A binder for this site on the ricin B lectin domain-containing protein from Mucoromycotina faces a mixed chemical problem. The strands and loops present greasy and aromatic side chains beside polar and charged ones, so covering the surface means shielding the former from water while leaving the latter with hydrogen-bonding partners.

Target sequence: MSHLFFSCKFNKRVLDVEGASIKDNAEVCVWRKKENNDNENQLWEYRNGNFVNLHSGKVLDIKGKKAKSEARLIQHEKATSKDEDIAKQHWTIDHQGYIHISSDPNLVLDIKGAEDKDGAEVILYEKRSGTVAANQQWELVRR

Starting minibinder, 63 residues: MEEEEKKKIIEEIKEVAKKIDPETLKYLNMAGGPKGSAYSEENLKKYSKEDLEKTLKLLRLFA

A model of the two together, with the target as the first chain:
Amino acid sequence: MSHLFFSCKFNKRVLDVEGASIKDNAEVCVWRKKENNDNENQLWEYRNGNFVNLHSGKVLDIKGKKAKSEARLIQHEKATSKDEDIAKQHWTIDHQGYIHISSDPNLVLDIKGAEDKDGAEVILYEKRSGTVAANQQWELVRR
Amino acid sequence: MEEEEKKKIIEEIKEVAKKIDPETLKYLNMAGGPKGSAYSEENLKKYSKEDLEKTLKLLRLFA
């Protein structure tokens, strides 16, 4: 199973669990890639539609009950019982580098406001095309 | 010549996809393609060589 960074095309910052938290509802941001120590909060395994964080063992999820535009990305314990909780944790990756919430393919991971800084928020947002979509496209990079 | 190159890439995609856990593969999509049959030869023929190369690169991470 590959351990992957998810590096944004826009600025090469990677998906990061803020503060290397191990808690439910900890927010996901982007941060400069860490090459050689204490980087497991930036590493993920992709399995059965889940992004599993290497540091916390928790999965990528959204804040709130349903997928909607501007919903903030968090980590949360993997759901096993309620369909709506399970659906919020399933992600589809396409060959163009978009990461869709599987329940609504029009919504993708997005660096909010295309902010070019460490700690920039990651949200769901309507999929864009062309050069304006660079903050919504991700390269999968092996550790 | 490009059609033969695409045919080779399509065959490689089909072989790599067999090595991926089916439960993970269903979440790895061609943009704009149908779910569940994204990696059939009929569907793959609709894509450019560049899109097929990107698909192969993506799938190899999970094989």
């Amino acid at each position: 199973m590959s351990h992957l960074f998810f590096s944004c095309k826009f600025n090469k910052r990677v998906l990061d669990v803020e503060g290397a938290s191990i808690k439910d509802n900890a927010e996901v941001c982007v941060w400069r890639k860490k090459e050689n120590n204490d980087n497991e909060n930036q590493l993920w395994e992709y399995r059965n539609g889940n992004f599993v964080n290497l540091h916390s063992g928790k999965v990528l999820d959204i804040k709130g009950k349903k997928a909607k535009s501007e919903a903030r990305l968090i980590q949360h314990e993997k759901a096993t019982s309620k369909d709506e909780d399970i659906a919020k944790q399933h992600w589809t990756i396409d060959h163009q580098g978009y990461i869709h919430i599987s329940s609504d393919p029009n919504l993708v991971l997005d660096i909010k406001g295309a902010e070019d800084k460490d700690g920039a928020e990651v949200i769901l947002y309507e999929k864009r095309s062309g050069t304006v979509a660079a903050n919504q496209q991700w390269e999968l990079v092996r550790r | 010549m490009e059609e033969e190159e695409k045919k080779k890439i399509i065959e490689e995609i089909k072989e790599v996809a067999k090595k991926i856990d089916p439960e993970t593969l269903k979440y790895l999509n061609m943009a704009g393609g149908p779910k569940g049959s994204a990696y059939s030869e009929e569907n793959l023929k609709k894509y450019s060589k560049e899109d097929l190369e990107k698909t192969l690169k993506l799938l190899r991470l999970f094989a």

All structures and binding outcomes here are computed predictions, not measurements. Each round makes substitutions in the binder's parent sequence, meaning the best design so far, and is judged against it.

Round 1. Would the M30H+D51S variant lose grip on the target?

Result: Yes, its predicted grip loosens. Binder D51, in helix 4, hydrogen-bonds to target H95, which the shorter serine only grazes. Binder residue 30 leaves that histidine for target T92 and P105, and binder A31 loses target D94 and Q96. A weaker hold around the histidine's loop may be responsible. Neither substitution is kept.

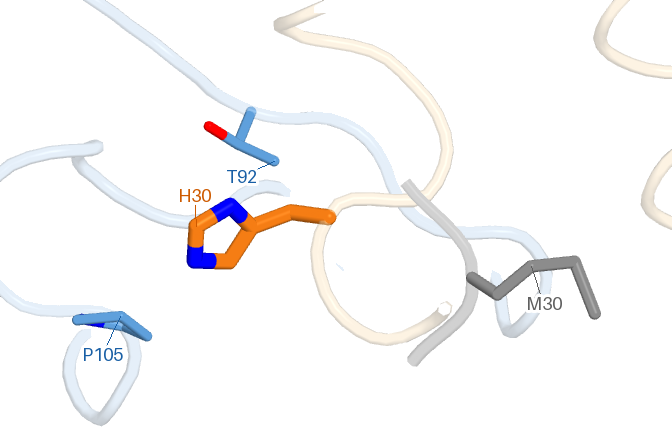
M30H near target T92 and P105, with the old binder laid onto the new pose (old side chain gray, new orange, target residues blue). Each close-up shows one of several predicted models, with close polar atoms joined by dashes; the text follows the consensus of the predictions, so the two can differ.

Round 2. Does L61F improve affinity for the target?

Result: Yes, predicted affinity improves. In helix 4, phenylalanine preserves leucine's backbone hydrogen bond to target S2 and its contacts with target L140 and R142, while also reaching target L4. Binder L58 gains contact with target D94. The larger ring probably covers the hydrophobic strand residues more fully. L61F joins the parent sequence.

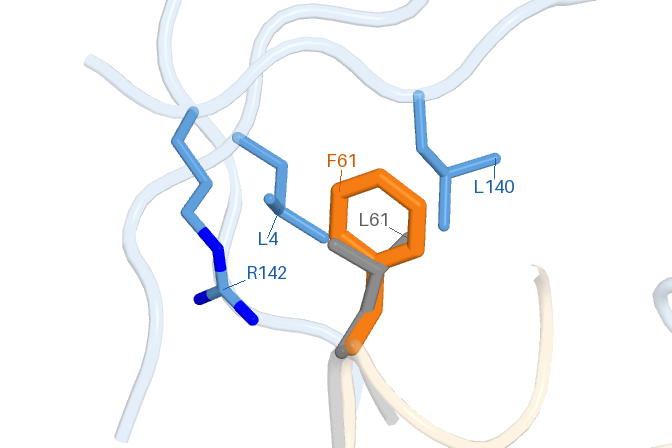
L61F with target L4, L140 and R142.

Round 3. Is binding enhanced by A31E+Y47H?

Result: No, modelled binding is essentially unaltered. Glutamate gives up alanine's contacts with target D94 and Q96 and its backbone hydrogen bond to target H95. Binder loop position 47 stays unengaged, while binder P34 meets target S102, perhaps compensating. The parent sequence stands.

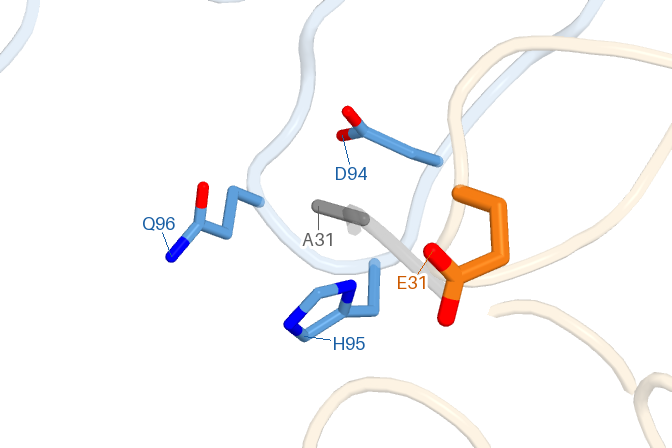
A31E with target D94, H95 and Q96.

Round 4. Would E23N+Y27L+A31N+D51I loosen the binder's grip?

Result: Yes, the predicted grip is far looser. Binder Y27, in helix 2, hydrogen-bonds to target H90 and, through its backbone, to target Y46 and I93. Leucine stays nearby without these bonds. Binder I51 loses the hydrogen bond to target H95, binder N31 shifts toward target T92, and binder position 23 remains marginal. Lost polar anchoring is a plausible cause, and the set is discarded.

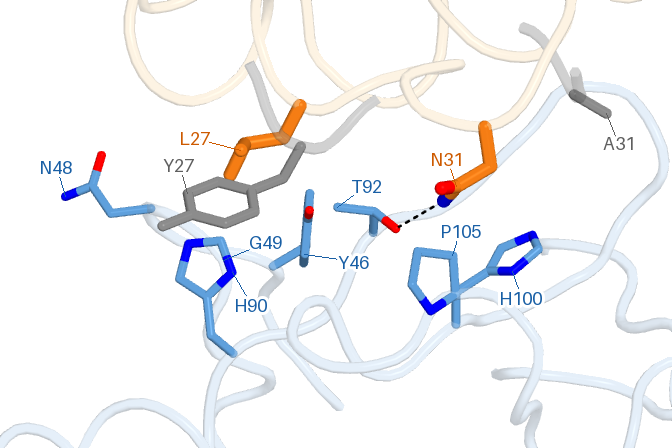
Y27L+A31N with target Y46, N48, G49, H90, T92, H100 and P105.

Round 5. Can you tell whether E23R+L28F+L58F+F61M improves affinity?

Result: Predicted affinity drops sharply, and no reliable bound arrangement emerges. In the parent sequence, which is retained, binder L28 and L58 both lean on target I93. Bulkier rings might crowd that spot, but the other substitutions could also contribute.

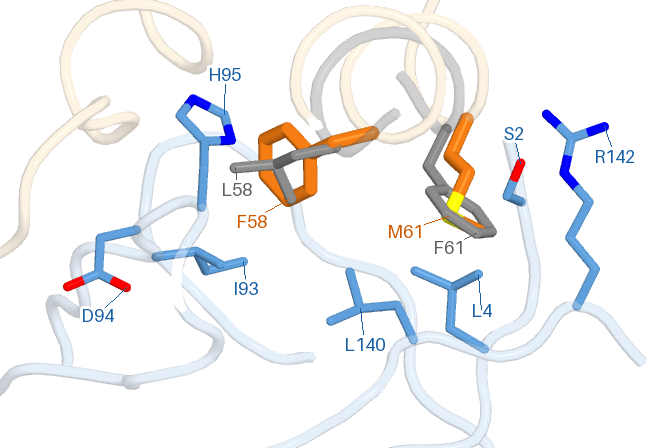
F61M+L58F with target S2, L4, I93, D94, H95, L140 and R142.

Round 6. Is binding enhanced by D21N?

Result: No, computed binding is about the same. This binder loop residue only brushes target N48, whether as acid or amide, suggesting that its charge matters little here. The substitution is not adopted.

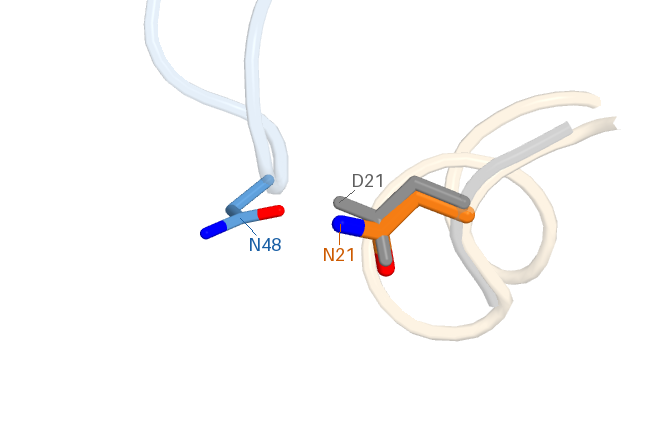
D21N beside target N48.

Round 7. If A31L+D51S+F61L+F62H were made, would it lose grip?

Result: Yes, its predicted grip loosens greatly, and the binder cannot be placed with confidence. Binder F61 and F62 had together covered target L4, Y46, L140 and R142. Shrinking one and making the other polar probably weakens that cover, while the remaining substitutions alter partners of target H95. None is kept.

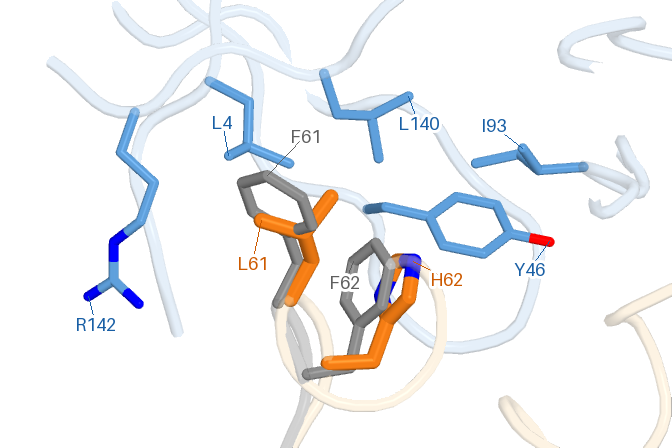
F61L+F62H with target L4, Y46, I93, L140 and R142.

Round 8. Does D21A+F61A improve affinity?

Result: No, predicted affinity falls steeply. Binder A61 still touches target L140 but no longer reaches target L4 or R142, and a new salt bridge from binder K57 to target E139 does not rescue it. Since binder position 21 had little contact to lose, the missing ring is the likelier cause. The parent sequence stays.

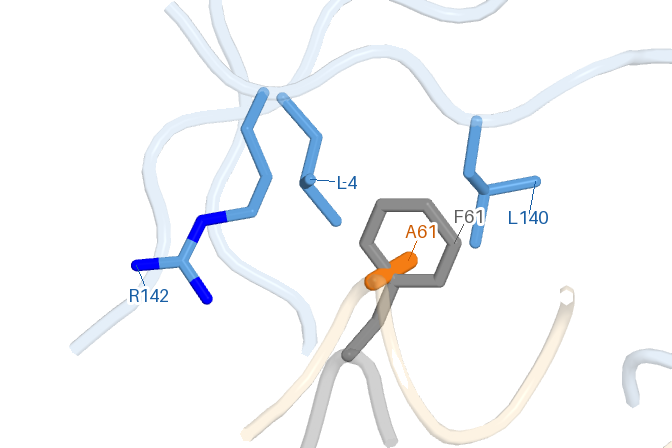
F61A with target L4, L140 and R142.

Round 9. Is binding to the target enhanced by A31S?

Result: No, it is predicted to be essentially unchanged. Serine keeps the backbone hydrogen bond to target H95 and exchanges alanine's packing against target D94 and Q96 for a hydrogen bond to that aspartate. The trade appears even and is not carried forward.

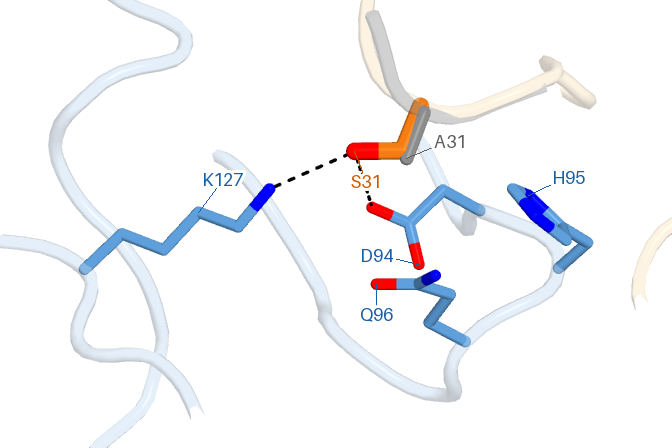
A31S with target D94, H95, Q96 and K127.

Round 10. Would E23R+D51P+K54L+L58F cost the binder its grip?

Result: Yes, the modelled grip is much weaker. Binder positions 51 and 54 nearly let go of target H95, although binder F58 now reaches it. Binder Y27 loses its hydrogen bond to target H90, and binder F62 loses target L4. Proline or the added bulk may disturb how helix 4 sits. The set is dropped.

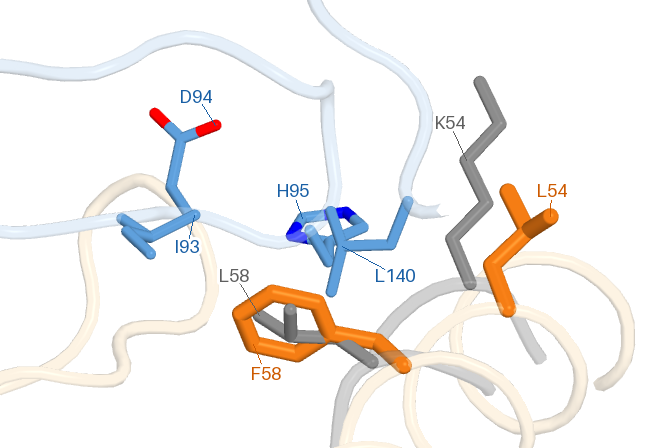
L58F+K54L with target I93, D94, H95 and L140.

Round 11. Does affinity improve with L28Q+N29M+K54L+F61I?

Result: No, predicted affinity is far lower. Polar glutamine scarcely meets target Y46 and I93, where binder L28 rested. Binder residue 29 loses its backbone hydrogen bonds with target I93 and H95, and binder I61 misses target R142. Both helices seem less well seated, and the parent sequence is retained.

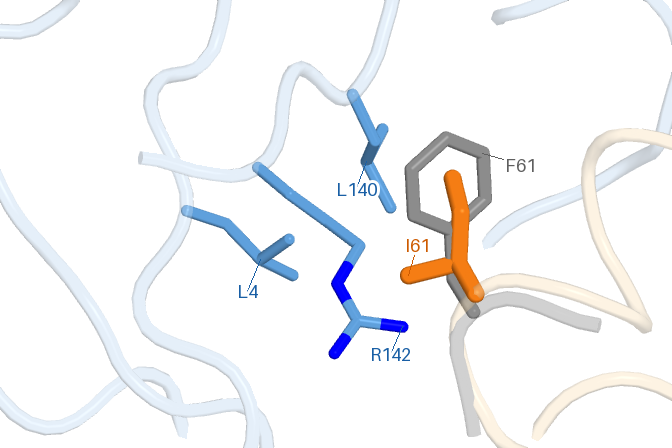
F61I with target L4, L140 and R142.

Round 12. Is binding enhanced by D21N+L28Y+M30Q+T55R?

Result: No, predicted binding is greatly diminished, with no dependable placement of the binder. Tyrosine may be too large for leucine's place against target Y46 and I93, and arginine may fit poorly near target H95, but neither idea is tested alone. Nothing carries forward.

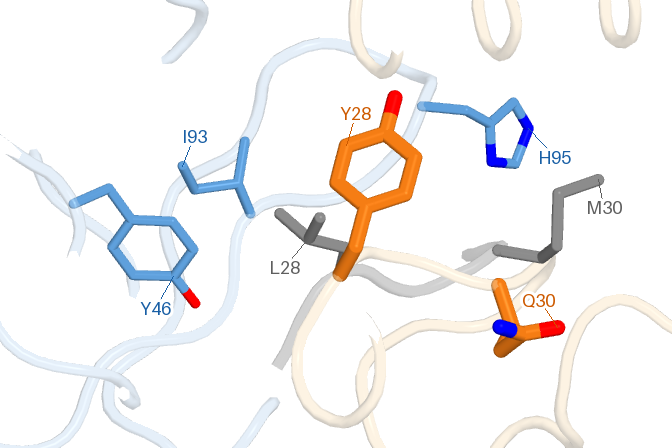
L28Y+M30Q with target Y46, I93 and H95.

Round 13. Would the M30A+A31S+F61L+F62I variant lose grip?

Result: Yes, its expected grip loosens. Binder positions 61 and 62 both lose target L4, with the isoleucine holding only target Y46. Binder Y27 and N29 also lose their backbone pairing with target I93. Uncovering the target's leucine may contribute to the decline. The set is not kept.

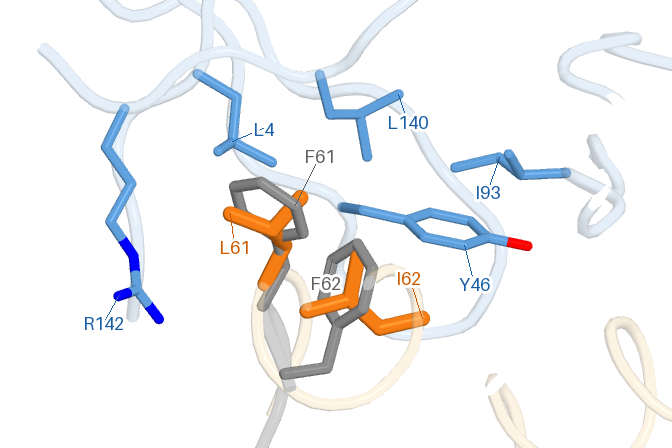
F61L+F62I with target L4, Y46, I93, L140 and R142.

Round 14. Can you tell whether L28A+L58Q improves affinity?

Result: Computed affinity drops heavily, and the bound position becomes uncertain. Both binder leucines had rested against target I93. Shortening one and making the other polar probably strips away hydrophobic cover, so both leucines stay.

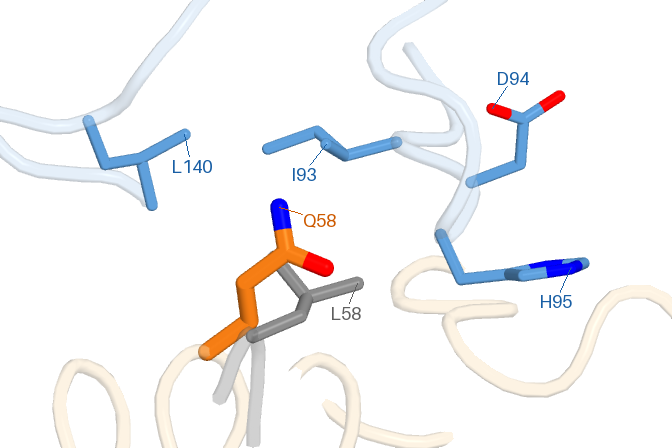
L58Q with target I93, D94, H95 and L140.

Round 15. Is binding enhanced by Y47M+F62I?

Result: Yes, predicted binding is enhanced. Binder I62 keeps target Y46 but relinquishes target L4 and L140, and binder M47 just grazes target H95. Elsewhere, binder Y39 hydrogen-bonds to that histidine's backbone, binder M30 meets target S102, and the backbone of binder Y27 trades target Y46 and I93 for T92. The gain may come from this resettling, though neither substitution can be credited alone. Unlike in round 13, binder F61 is still present. Both substitutions enter the parent sequence.

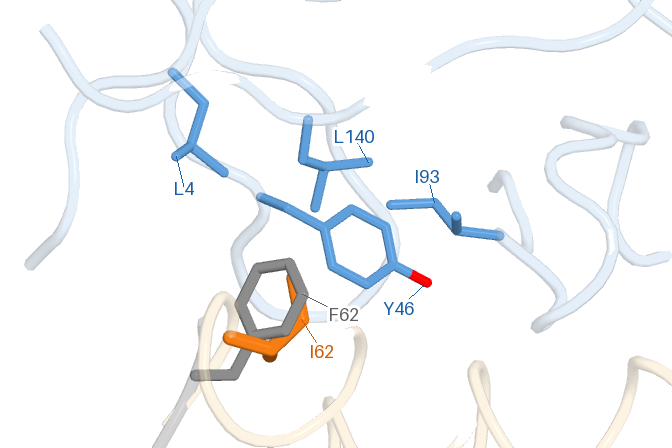
F62I with target L4, Y46, I93 and L140.

Round 16. If M30L were made, would the binder lose grip?

Result: Yes, its predicted grip loosens greatly. Methionine in helix 2 lay against target S102, whereas leucine merely skims target H95. Binder Y39 loses its hydrogen bonding to that histidine, and binder A31 leaves target D94. The flexible, unbranched methionine may reach where a branched chain cannot, and it is retained.

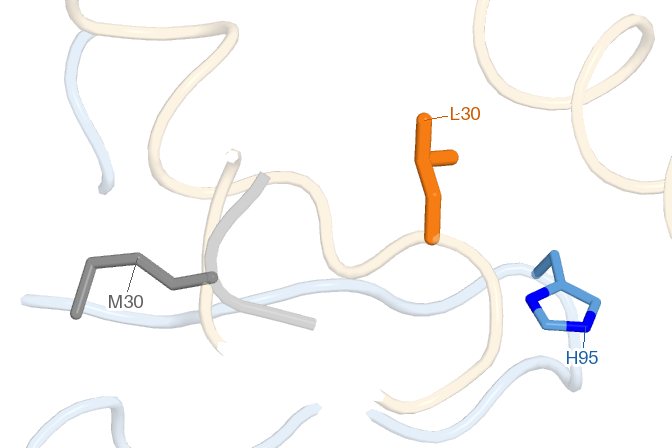
M30L near target H95, with the old binder laid onto the new pose.

Round 17. Does M1D+E2V+K26A+T55A improve affinity?

Result: Yes, modelled affinity improves. Binder A55, in helix 4, settles against target H95, which threonine hardly touched, although binder Y39 loses its hydrogen bonding there. The other substituted positions make no lasting target contact. A small, helix-favoring alanine may permit a closer fit, but its effect is not isolated. All four substitutions are carried forward.

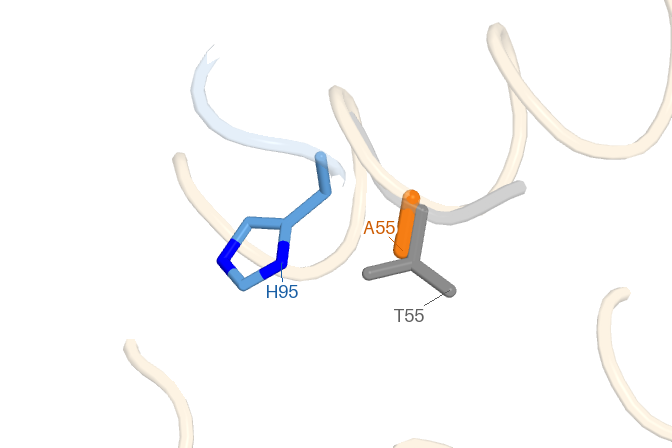
T55A beside target H95.

Round 18. Is binding enhanced by D21N+S40A?

Result: No, predicted binding is much diminished. Binder position 21 still only brushes target N48, and binder loop position 40 has no stable target contact before or after, so the contacts do not explain the loss. D21N was neutral in an earlier parent sequence, which points tentatively to S40A or the combination. Neither is kept.

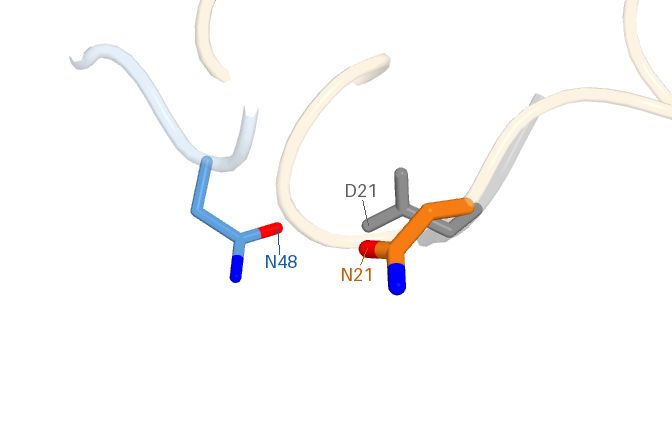
D21N near target N48.

The best design overall comes from round 17. It carries M1D+E2V+K26A+Y47M+T55A+L61F+F62I, has a confidently modelled interface, and is predicted to bind far better than the starting design.

Final sequence: DVEEEKKKIIEEIKEVAKKIDPETLAYLNMAGGPKGSAYSEENLKKMSKEDLEKALKLLRFIA

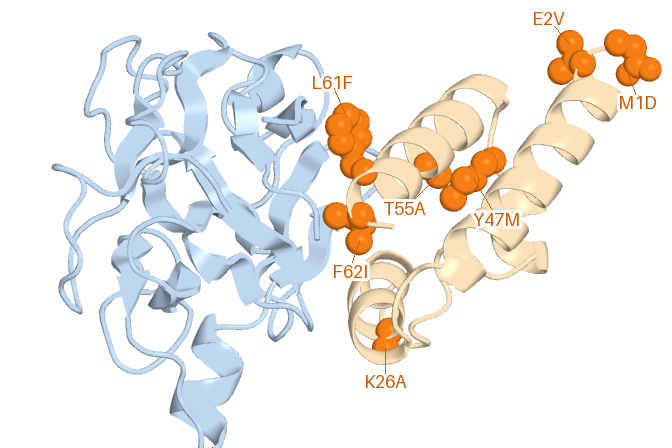
The final complex, with the target pale blue, the binder pale orange and side chains that differ from the start as orange spheres.

The predictions favor a binder that covers the target's hydrophobic strand residues with helices 2 and 4. The clearest preference is phenylalanine at binder position 61, spanning target L4, L140, V141 and R142. Leucines at binder positions 28 and 58 flank target I93, and isoleucine at binder position 62 suffices against target Y46 when binder F61 and M47 accompany it.

Along the polar loops, the favored design hydrogen-bonds binder T24 to target N48, binder Y27 to target H90, and binder D51 to target Q96. It extends a flexible M30 to target S102 and surrounds target H95 with binder M47, D51, K54 and a small A55. Binder position 31 is more forgiving, having tolerated serine and glutamate.

The predictions argue against leucine at binder position 30. On the less direct evidence of combined substitutions, they also disfavor shrinking binder F61, changing the size or polarity of binder L28 and L58, and removing the hydrogen-bonding side chains of binder Y27, D51 and possibly S40.